The target is the cell division inhibitor SulA from Simiduia.

Target sequence: MNIAAHTHNQPLARKAPAVERCRSTRLTELVVPNAEQHTLLLPMLQYLSNQHKDRWVTIISDKAVSQRWLKEQGVNVNTIRVIQAQHVNDALWMTWEAVANGTSHTVIAELGVQTQTVIRELEQAADEGDCRVVLVRSR

Starting nanobody, numbered sequentially along its chain: QVQLVESGGGLVQAGGSLRLSCAASGFISSIRVAAWYRQAPGKEREWVAAIRFSGGTTKYADSVKGRFTISRDNAKNTVYLQMNSLKPEDTAVYYCYVLADNSYWGQGTQVTVSA

The two are predicted to dock like this:
């Protein structure tokens, strides 16, 4: 009799494995297997959008993100800001500025694979802005 | 309609100095980040320096640390790159990049450092 074998797609069961990587106090890197990753990130967005209503959750991506769909899924879109970058180069600088400027409590950004130097620079910016950074990429 | 205009490039001997300027023509909303990139013949464009307009935090590529200084003048919407102790490997076209609500690129200015 094995009850654990019946819950293989629970989002809560996946957050522990993602933290074994270059984790710092302010920066987490999540490697998610599919380009359609919203179902894996949705519980996080639901939680974060209701935590600090005086600052943004900022999403930076080169992909369109439907705020209407997020609202239908229970995300508080009044605390979510989506910035769509045309190029990955813009996304990096948008992330650096958004993390550092104190207007977001969390920045979720798709930047692809980044060097340790970039990671350290973002950690320094996160300390300056009192911000948490979640970098999301697919394999 | 916004255009970025670089100036200050030219020919200089190794060990010399140049100061590049990049000015926005027309209206730009609040600039968030400015940067300089360069591209040598046959090479990919590479980042050189960046400045965050809020707070003035700067960062530099390892190849130019201690020799180059990026700065800005918020009132003039102008970005500068002071280049000292120039080396022949600094020879490239230098491009200004500005991020505000949109991103903008200049057309580039040639810097040539002769031995």
């Amino acid at each position: 009799m094995n009850i654990a074998a019946h819950t293989h797609n629970q989002p809560l069961a996946r957050k522990a494995p993602a933290v074994e990587r270059c984790r710092s106090t302010r920066l987490t890197e999540l490697v998610v297997p599919n380009a359609e990753q919203h179902t894996l990130l949705l519980p996080m967005l639901q939680y974060l959008s209701n935590q600090h209503k005086d600052r943004w959750v900022t999403i930076i991506s080169d992909k369109a993100v439907s705020q209407r769909w997020l609202k239908e899924q229970g995300v508080n879109v009044n605390t979510i800001r989506v910035i769509q970058a045309q190029h990955v180069n813009d996304a990096l600088w948008m992330t650096w500025e958004a993390v550092a400027n104190g207007t977001s409590h969390t920045v979720i950004a798709e930047l692809g694979v980044q060097t340790q130097t970039v990671i350290r620079e973002l950690e320094q910016a996160a300390d300056e802005g009192d911000c948490r950074v979640v970098l999301v990429r697919s394999r | 309609q916004v255009q970025l205009v670089e100036s200050g490039g030219g020919l200089v001997q190794a060990g010399g100095s140049l100061r590049l300027s990049c000015a926005a023509s027309g209206f730009i909303s609040s600039i968030r980040v400015a940067a300089w990139y360069r591209q040598a013949p046959g090479k990919e464009r590479e980042w050189v320096a960046a400045i965050r307009f809020s707070g003035g935090t700067t960062k530099y590529a390892d190849s130019v640390k201690g020799r180059f200084t990026i700065s800005r003048d918020n009132a003039k919407n102008t970005v500068y790159l002071q280049m000292n102790s120039l080396k022949p490997e600094d020879t490239a076209v230098y491009y200004c990049y500005v991020l505000a609500d949109n991103s903008y690129w200049g057309q580039g200015t040639q810097v040539t450092v002769s031995a």

Every structure and outcome here is computed, and none comes from a binding measurement.

Problem: If the L99->P mutant were made, would it lose grip on the target?

Solution: Yes, its predicted grip loosens greatly. The binder's L99, in CDR3, lies against the target's W93 and M94, whereas the mutant has no reliable placement. Proline probably gives up that hydrophobic cover and strains the backbone. The starting design remains the current lead.

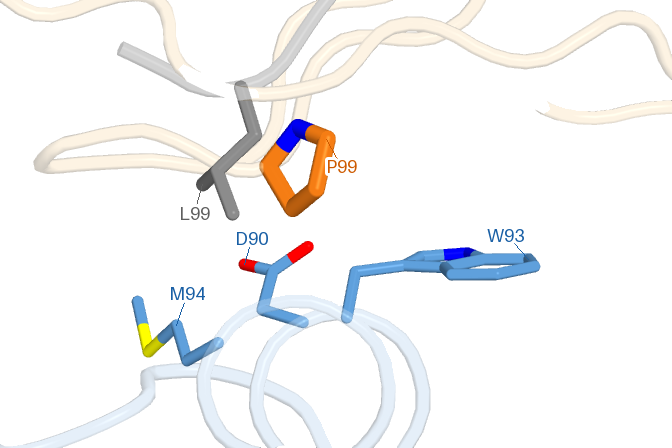
L99->P overlaid on the lead's pose near target W93 and M94, with the old side chain gray, the new one orange and target residues blue. Here and below, any dashes link polar atoms that lie close in one sampled model; the text counts only contacts that most of the models share.

Problem: Characterise the effect of R52->Y with K59->Q on binding.

Solution: Strongly unfavourable: predicted binding suffers, and the docking becomes uncertain. In CDR2, R52 touches the target's W96, E97 and A100 and forms a salt bridge with E128, while K59 rests on W96 and E121. Removing positive charge from this acidic surface may be the cause, but neither replacement is tested alone.

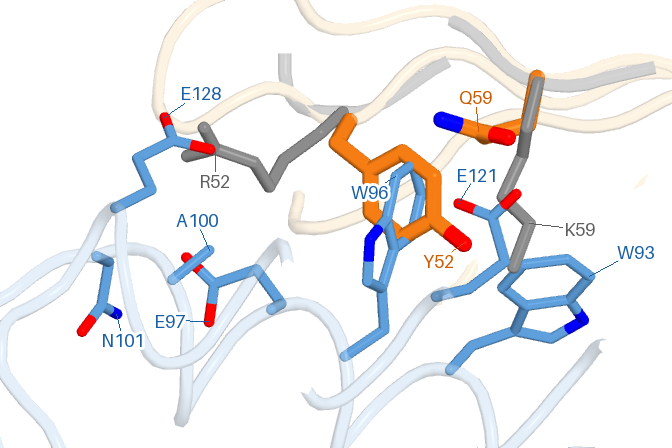
R52->Y and K59->Q overlaid on the lead's pose near target W96, E97, E121 and E128.

Problem: Y97->A: keep or toss, binding-wise?

Solution: Toss; modelled binding is far worse. The binder's Y97, at the base of CDR3, hydrogen-bonds to the target's D90 and sets its ring against W93. Alanine can do neither, which likely explains why no dependable complex emerges.

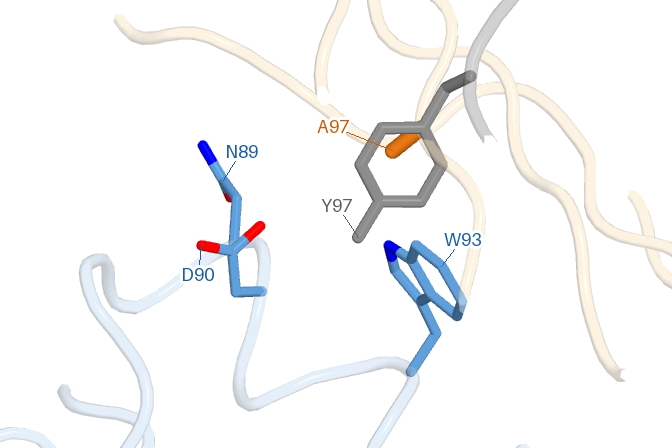
Y97->A with target N89, D90 and W93.

Problem: Weaker or stronger: the binder with Y97->P and S103->N?

Solution: Much weaker, by prediction, with no clear binding position. The CDR3 residues Y97 and S103 both hydrogen-bond to the target's D90. Since losing the tyrosine is already costly by itself, this mutant says little about asparagine at 103.

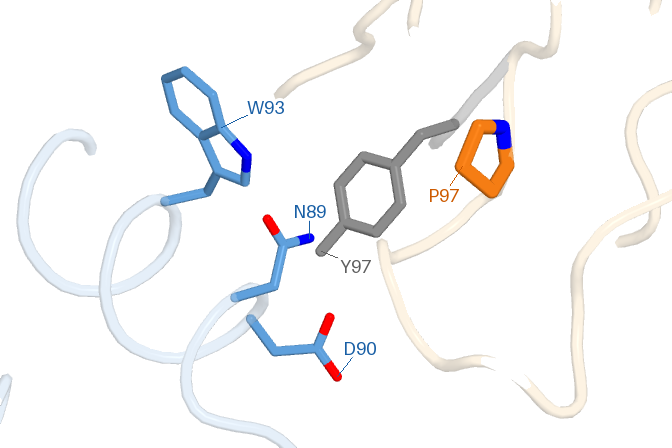
Y97->P overlaid on the lead's pose near target D90 and W93.

Problem: Would L99->I with S103->T be a step backward for this binder?

Solution: Yes, predicted binding worsens. I99 touches the target's W93 and M94 just as leucine does, but T103 loses serine's hydrogen bond to D90. A new salt bridge from the binder's R52 to the target's E97 does not make up the difference. Threonine's extra methyl may turn its hydroxyl away, though both replacements could contribute.

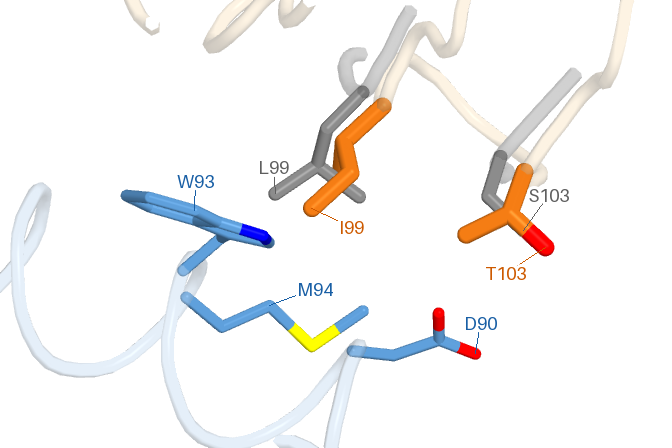
L99->I and S103->T with target D90, W93 and M94.

Problem: If R32->Y and V33->S were made together, would the binder lose grip?

Solution: Yes, its computed grip loosens sharply, and its placement is doubtful. In CDR1, R32 forms a salt bridge with the target's E97, and V33 nestles against W93, W96 and E97. The mutant removes a complementary charge and puts a small polar group beside the tryptophans. Either change could account for the loss.

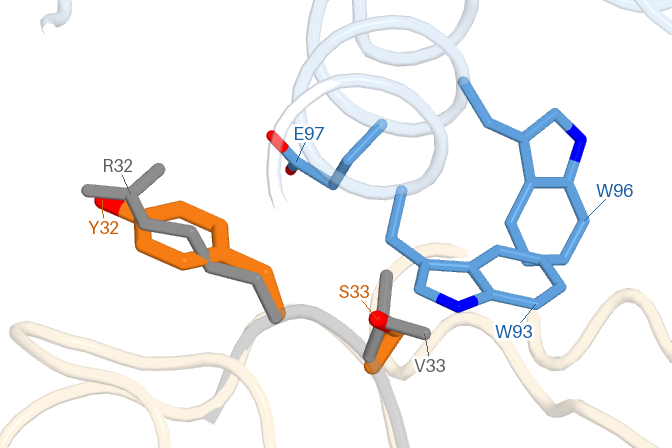
R32->Y and V33->S overlaid on the lead's pose near target W93, W96 and E97.

Problem: Characterise the effect of A50->P with L99->T.

Solution: Very unfavourable: expected binding suffers, and no convincing arrangement appears. The binder's A50, in CDR2, fits against the target's W93 and W96, and L99 covers W93 and M94. Proline may distort the strand at 50, while threonine offers less nonpolar surface at 99. Their effects cannot be separated.

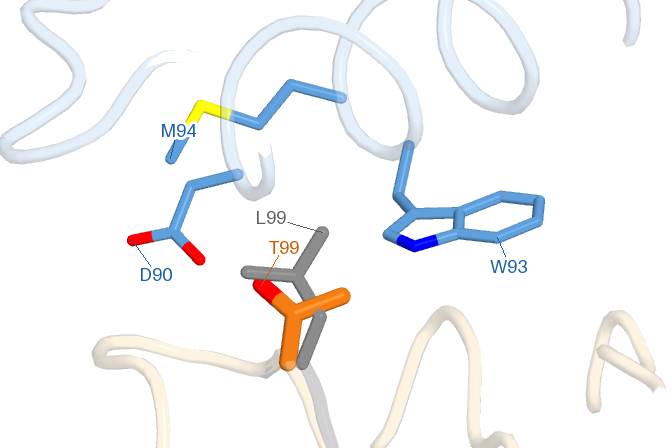
L99->T overlaid on the lead's pose near target W93 and M94.

Problem: A35->V: keep or toss?

Solution: Keep; predicted binding improves. The binder's A35, at the end of CDR1, has no lasting contact with the target, but valine reaches W93. Its added methyl groups probably fill space beside the indole ring. Elsewhere, the binder's R52 gains a salt bridge to the target's E97, and its T57 stops resting on W96. This mutant becomes the current lead.

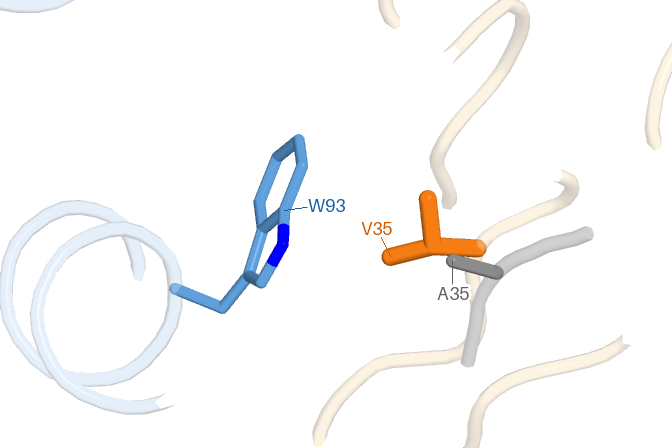
A35->V with target W93.

Problem: Weaker or stronger: the current lead with V35->I and R52->D?

Solution: Far weaker in the prediction, with the docking unresolved. V35 touches the target's W93, while R52 lies on W96 and A100 and pairs with E97 and E128. Aspartate would face those glutamates with a like charge, a plausible source of repulsion. Isoleucine might also crowd W93, but its share is unknown.

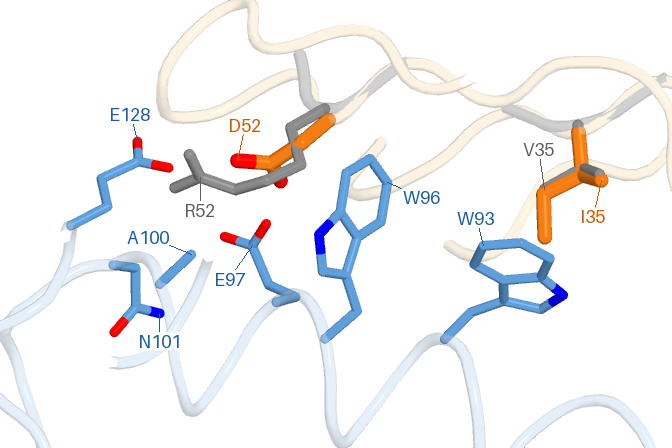
V35->I and R52->D overlaid on the lead's pose near target W93, W96, E97 and E128.

Problem: Would R32->E with I51->F be a step backward?

Solution: Yes, modelled binding worsens greatly, and no trustworthy complex forms. In the current lead, R32 only grazes the target's E97, and I51 in CDR2 only brushes W96, so lost contacts explain little. Glutamate may repel the target's E97, or the bulky phenylalanine may disturb the nanobody's own packing.

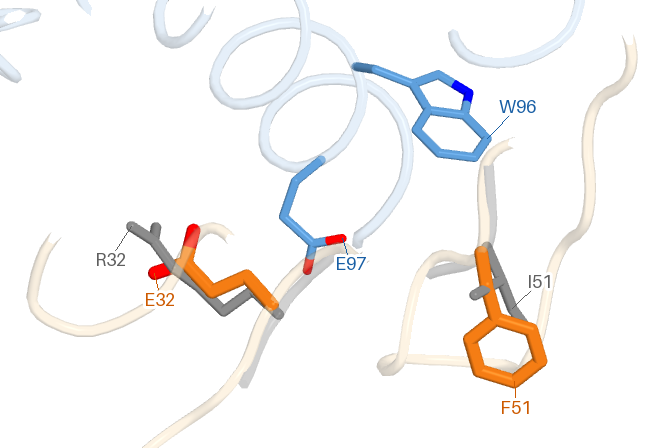
R32->E and I51->F overlaid on the lead's pose near target W96 and E97.

Problem: If L99->I alone were made, would the binder lose grip?

Solution: No, its predicted grip stays about the same, and the lead is unchanged. Isoleucine preserves the packing against the target's W93 and M94. Nearby, the salt bridge to the target's E97 passes from R52 to R32, the binder's V33 and R52 settle against that glutamate, and its T57 loses a hydrogen bond to E128. This tolerance points to S103->T as the likelier cause of the earlier pair's loss, although that pair was made on a different lead.

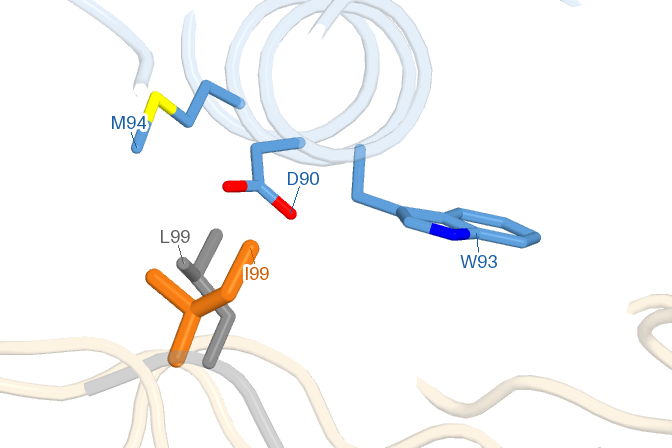
L99->I with target W93 and M94.

Problem: Characterise the effect of K59->D with Y97->L.

Solution: Strongly unfavourable: computed binding suffers, and the binder shifts on the target. Position 59 leaves the target's W96 and E121 for T115 and the backbone of Q116. Leucine at 97 touches N89 in place of D90 and W93. The salt bridge from R52 to the target's E97 and the hydrogen bond from T57 to E128 also disappear. Repulsion from E121 and the missing tyrosine may both help dislodge the binder.

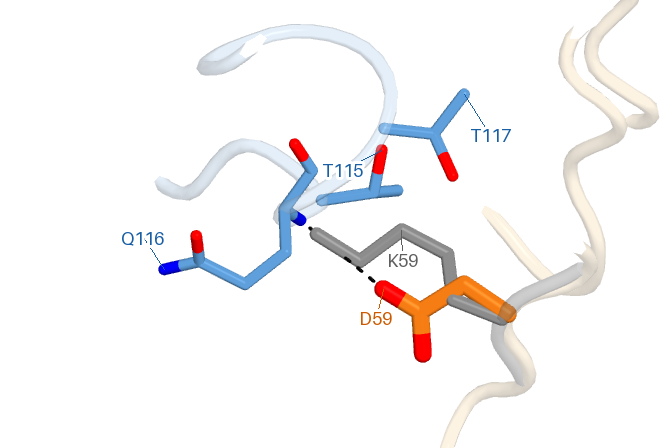
K59->D near target T115, Q116 and T117, with the earlier binder overlaid on the mutant's pose.

Problem: V35->A with S54->A: keep or toss?

Solution: Toss; predicted binding worsens. Alanine at 35 still touches the target's W93 here, while position 54 in CDR2 loses its faint contact with E97. The binder's Y37 gains contacts with N89 and W93, and R52 with E97, but T57 loses its hydrogen bond to E128. The result fits the earlier benefit of valine, though S54->A may contribute.

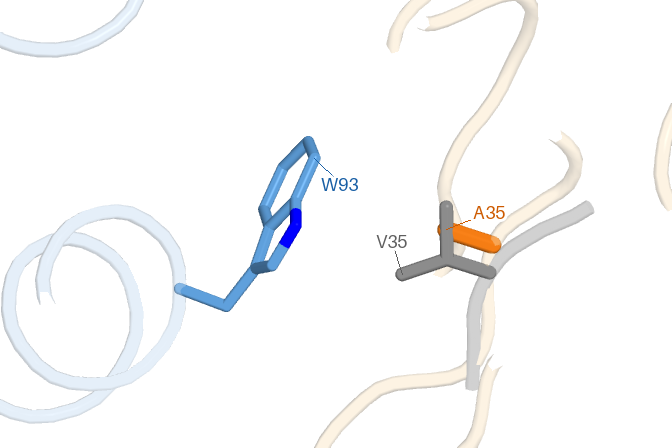
V35->A with target W93.

Problem: Weaker or stronger: the binder with T57->S and N102->D?

Solution: Stronger, as modelled. Serine at 57, in CDR2, retains threonine's hydrogen bond to the target's E128. In CDR3, N102 has no persistent target contact, while aspartate just reaches H87. A carboxylate can accept a hydrogen bond from histidine, but such small contact changes do not clearly explain the gain. Both replacements carry forward into the current lead.

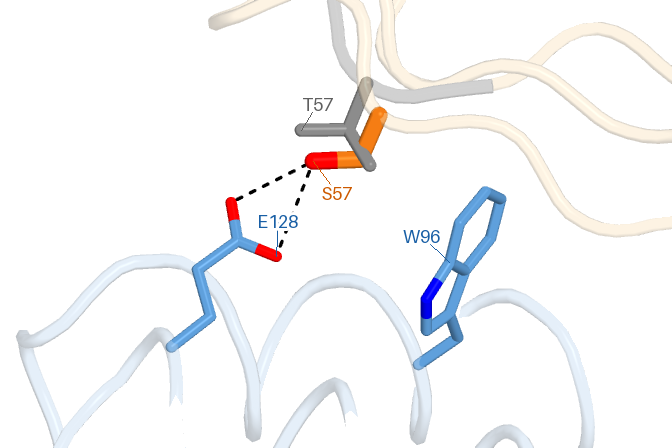
T57->S with target W96 and E128.

Problem: Would I51->T with Y97->E be a step backward?

Solution: Yes, expected binding worsens severely, leaving no credible placement. The binder's I51 is only at the fringe of the target's W96, but its Y97 engages D90 and W93. Glutamate removes the aromatic ring and brings a negative charge toward D90. Given the result with Y97->A, this is the likelier cause, though I51->T is untested alone.

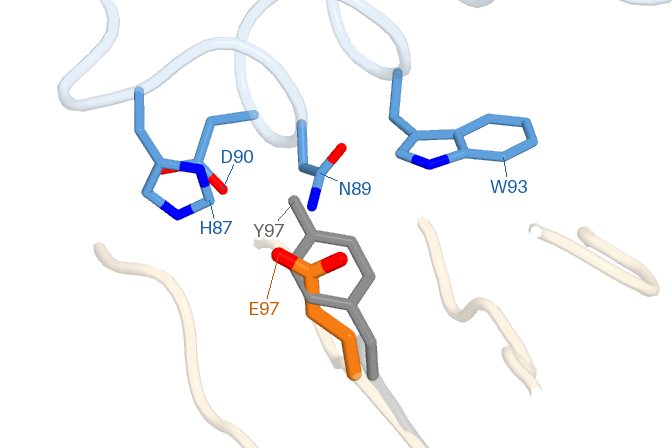
Y97->E with target D90 and W93.

Problem: If V33->I and K59->S were made, would the binder lose grip?

Solution: No, its predicted grip tightens. V33 touches the target's W93 and W96 in the current lead, and the longer isoleucine also reaches E97. Serine at 59 stays against W96 and E121, trading lysine's salt bridge with E121 for a hydrogen bond and giving up the bond to Q124. The salt bridge to the target's E97 moves from R52 to R32. Fuller packing may help, and position 59 evidently can do without a charge, but neither replacement earns the credit alone. This mutant becomes the current lead.

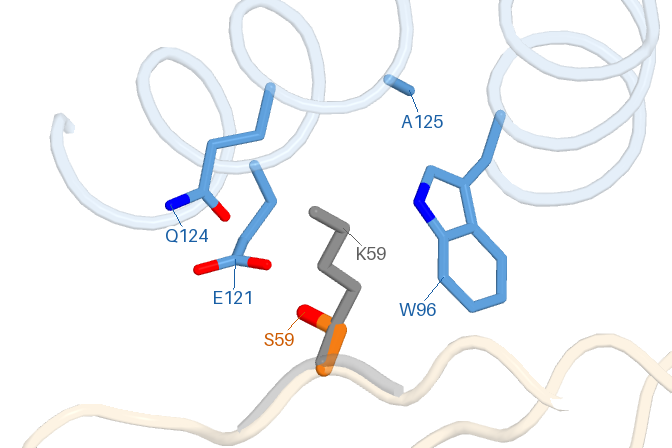
K59->S with target W96, E121 and Q124.

Problem: Characterise the effect of R32->F with S103->Q.

Solution: Highly unfavourable: computed binding suffers. Phenylalanine still lies against the target's E97 but cannot form arginine's salt bridge, although the binder's R52 picks one up. Glutamine keeps the hydrogen bond to D90 and adds one to Q86. Meanwhile, the binder's D102 loses its hydrogen bond to H87 and its like-charge approach to D90, and its W105 leaves N89. The longer glutamine may push this edge away, and the lost charge at 32 may also matter. The lead stands.

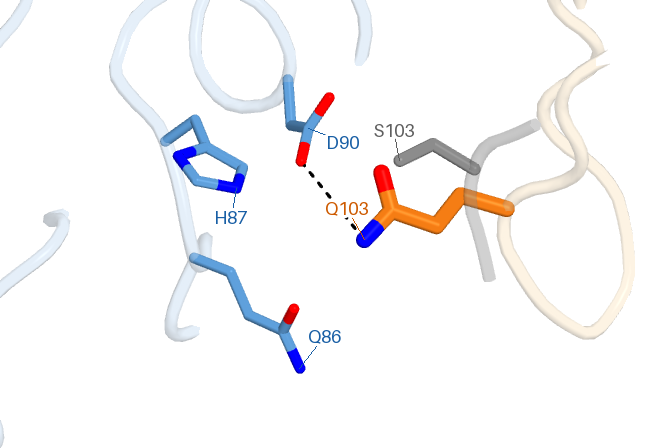
S103->Q with target Q86, H87 and D90.

The best design overall carries V33->I, A35->V, T57->S, K59->S and N102->D, and is predicted to bind far better than the starting nanobody.

Final sequence: QVQLVESGGGLVQAGGSLRLSCAASGFISSIRIAVWYRQAPGKEREWVAAIRFSGGSTSYADSVKGRFTISRDNAKNTVYLQMNSLKPEDTAVYYCYVLADDSYWGQGTQVTVSA

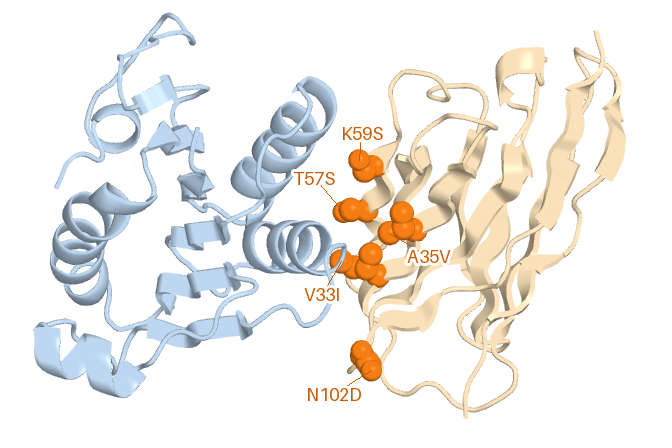
The whole final complex, with the target pale blue, the binder pale orange and side chains that differ from the start shown as orange spheres.

The predictions favour a binder that covers the target's helical W93 and W96 with snug nonpolar side chains. Binder I33, V35, A50 and L99 supply that cover, with isoleucine also tolerated at 99. Framework W47 lies against W93, and Y37 hydrogen-bonds to it. Tyrosine at 97 combines a ring for W93 with a hydroxyl for D90, and every mutant lacking it fares far worse.

Around this core, the predictions favour positive or hydrogen-bonding partners for the target's acids: R32 for E97, R52 and S57 for E128, S59 for E121, and a small S103 for D90. At the edges, binder D102 meets target H87, and binder D62 and K65 pair with target R120 and E121.

The changes to avoid, on these predictions, are proline at binder positions 50, 97 or 99, acids at 32, 52, 59 or 97, loss of either arginine at 32 or 52, and larger side chains at 103. Most of these warnings come from paired replacements, so they are less certain than those against Y97->A and L99->P.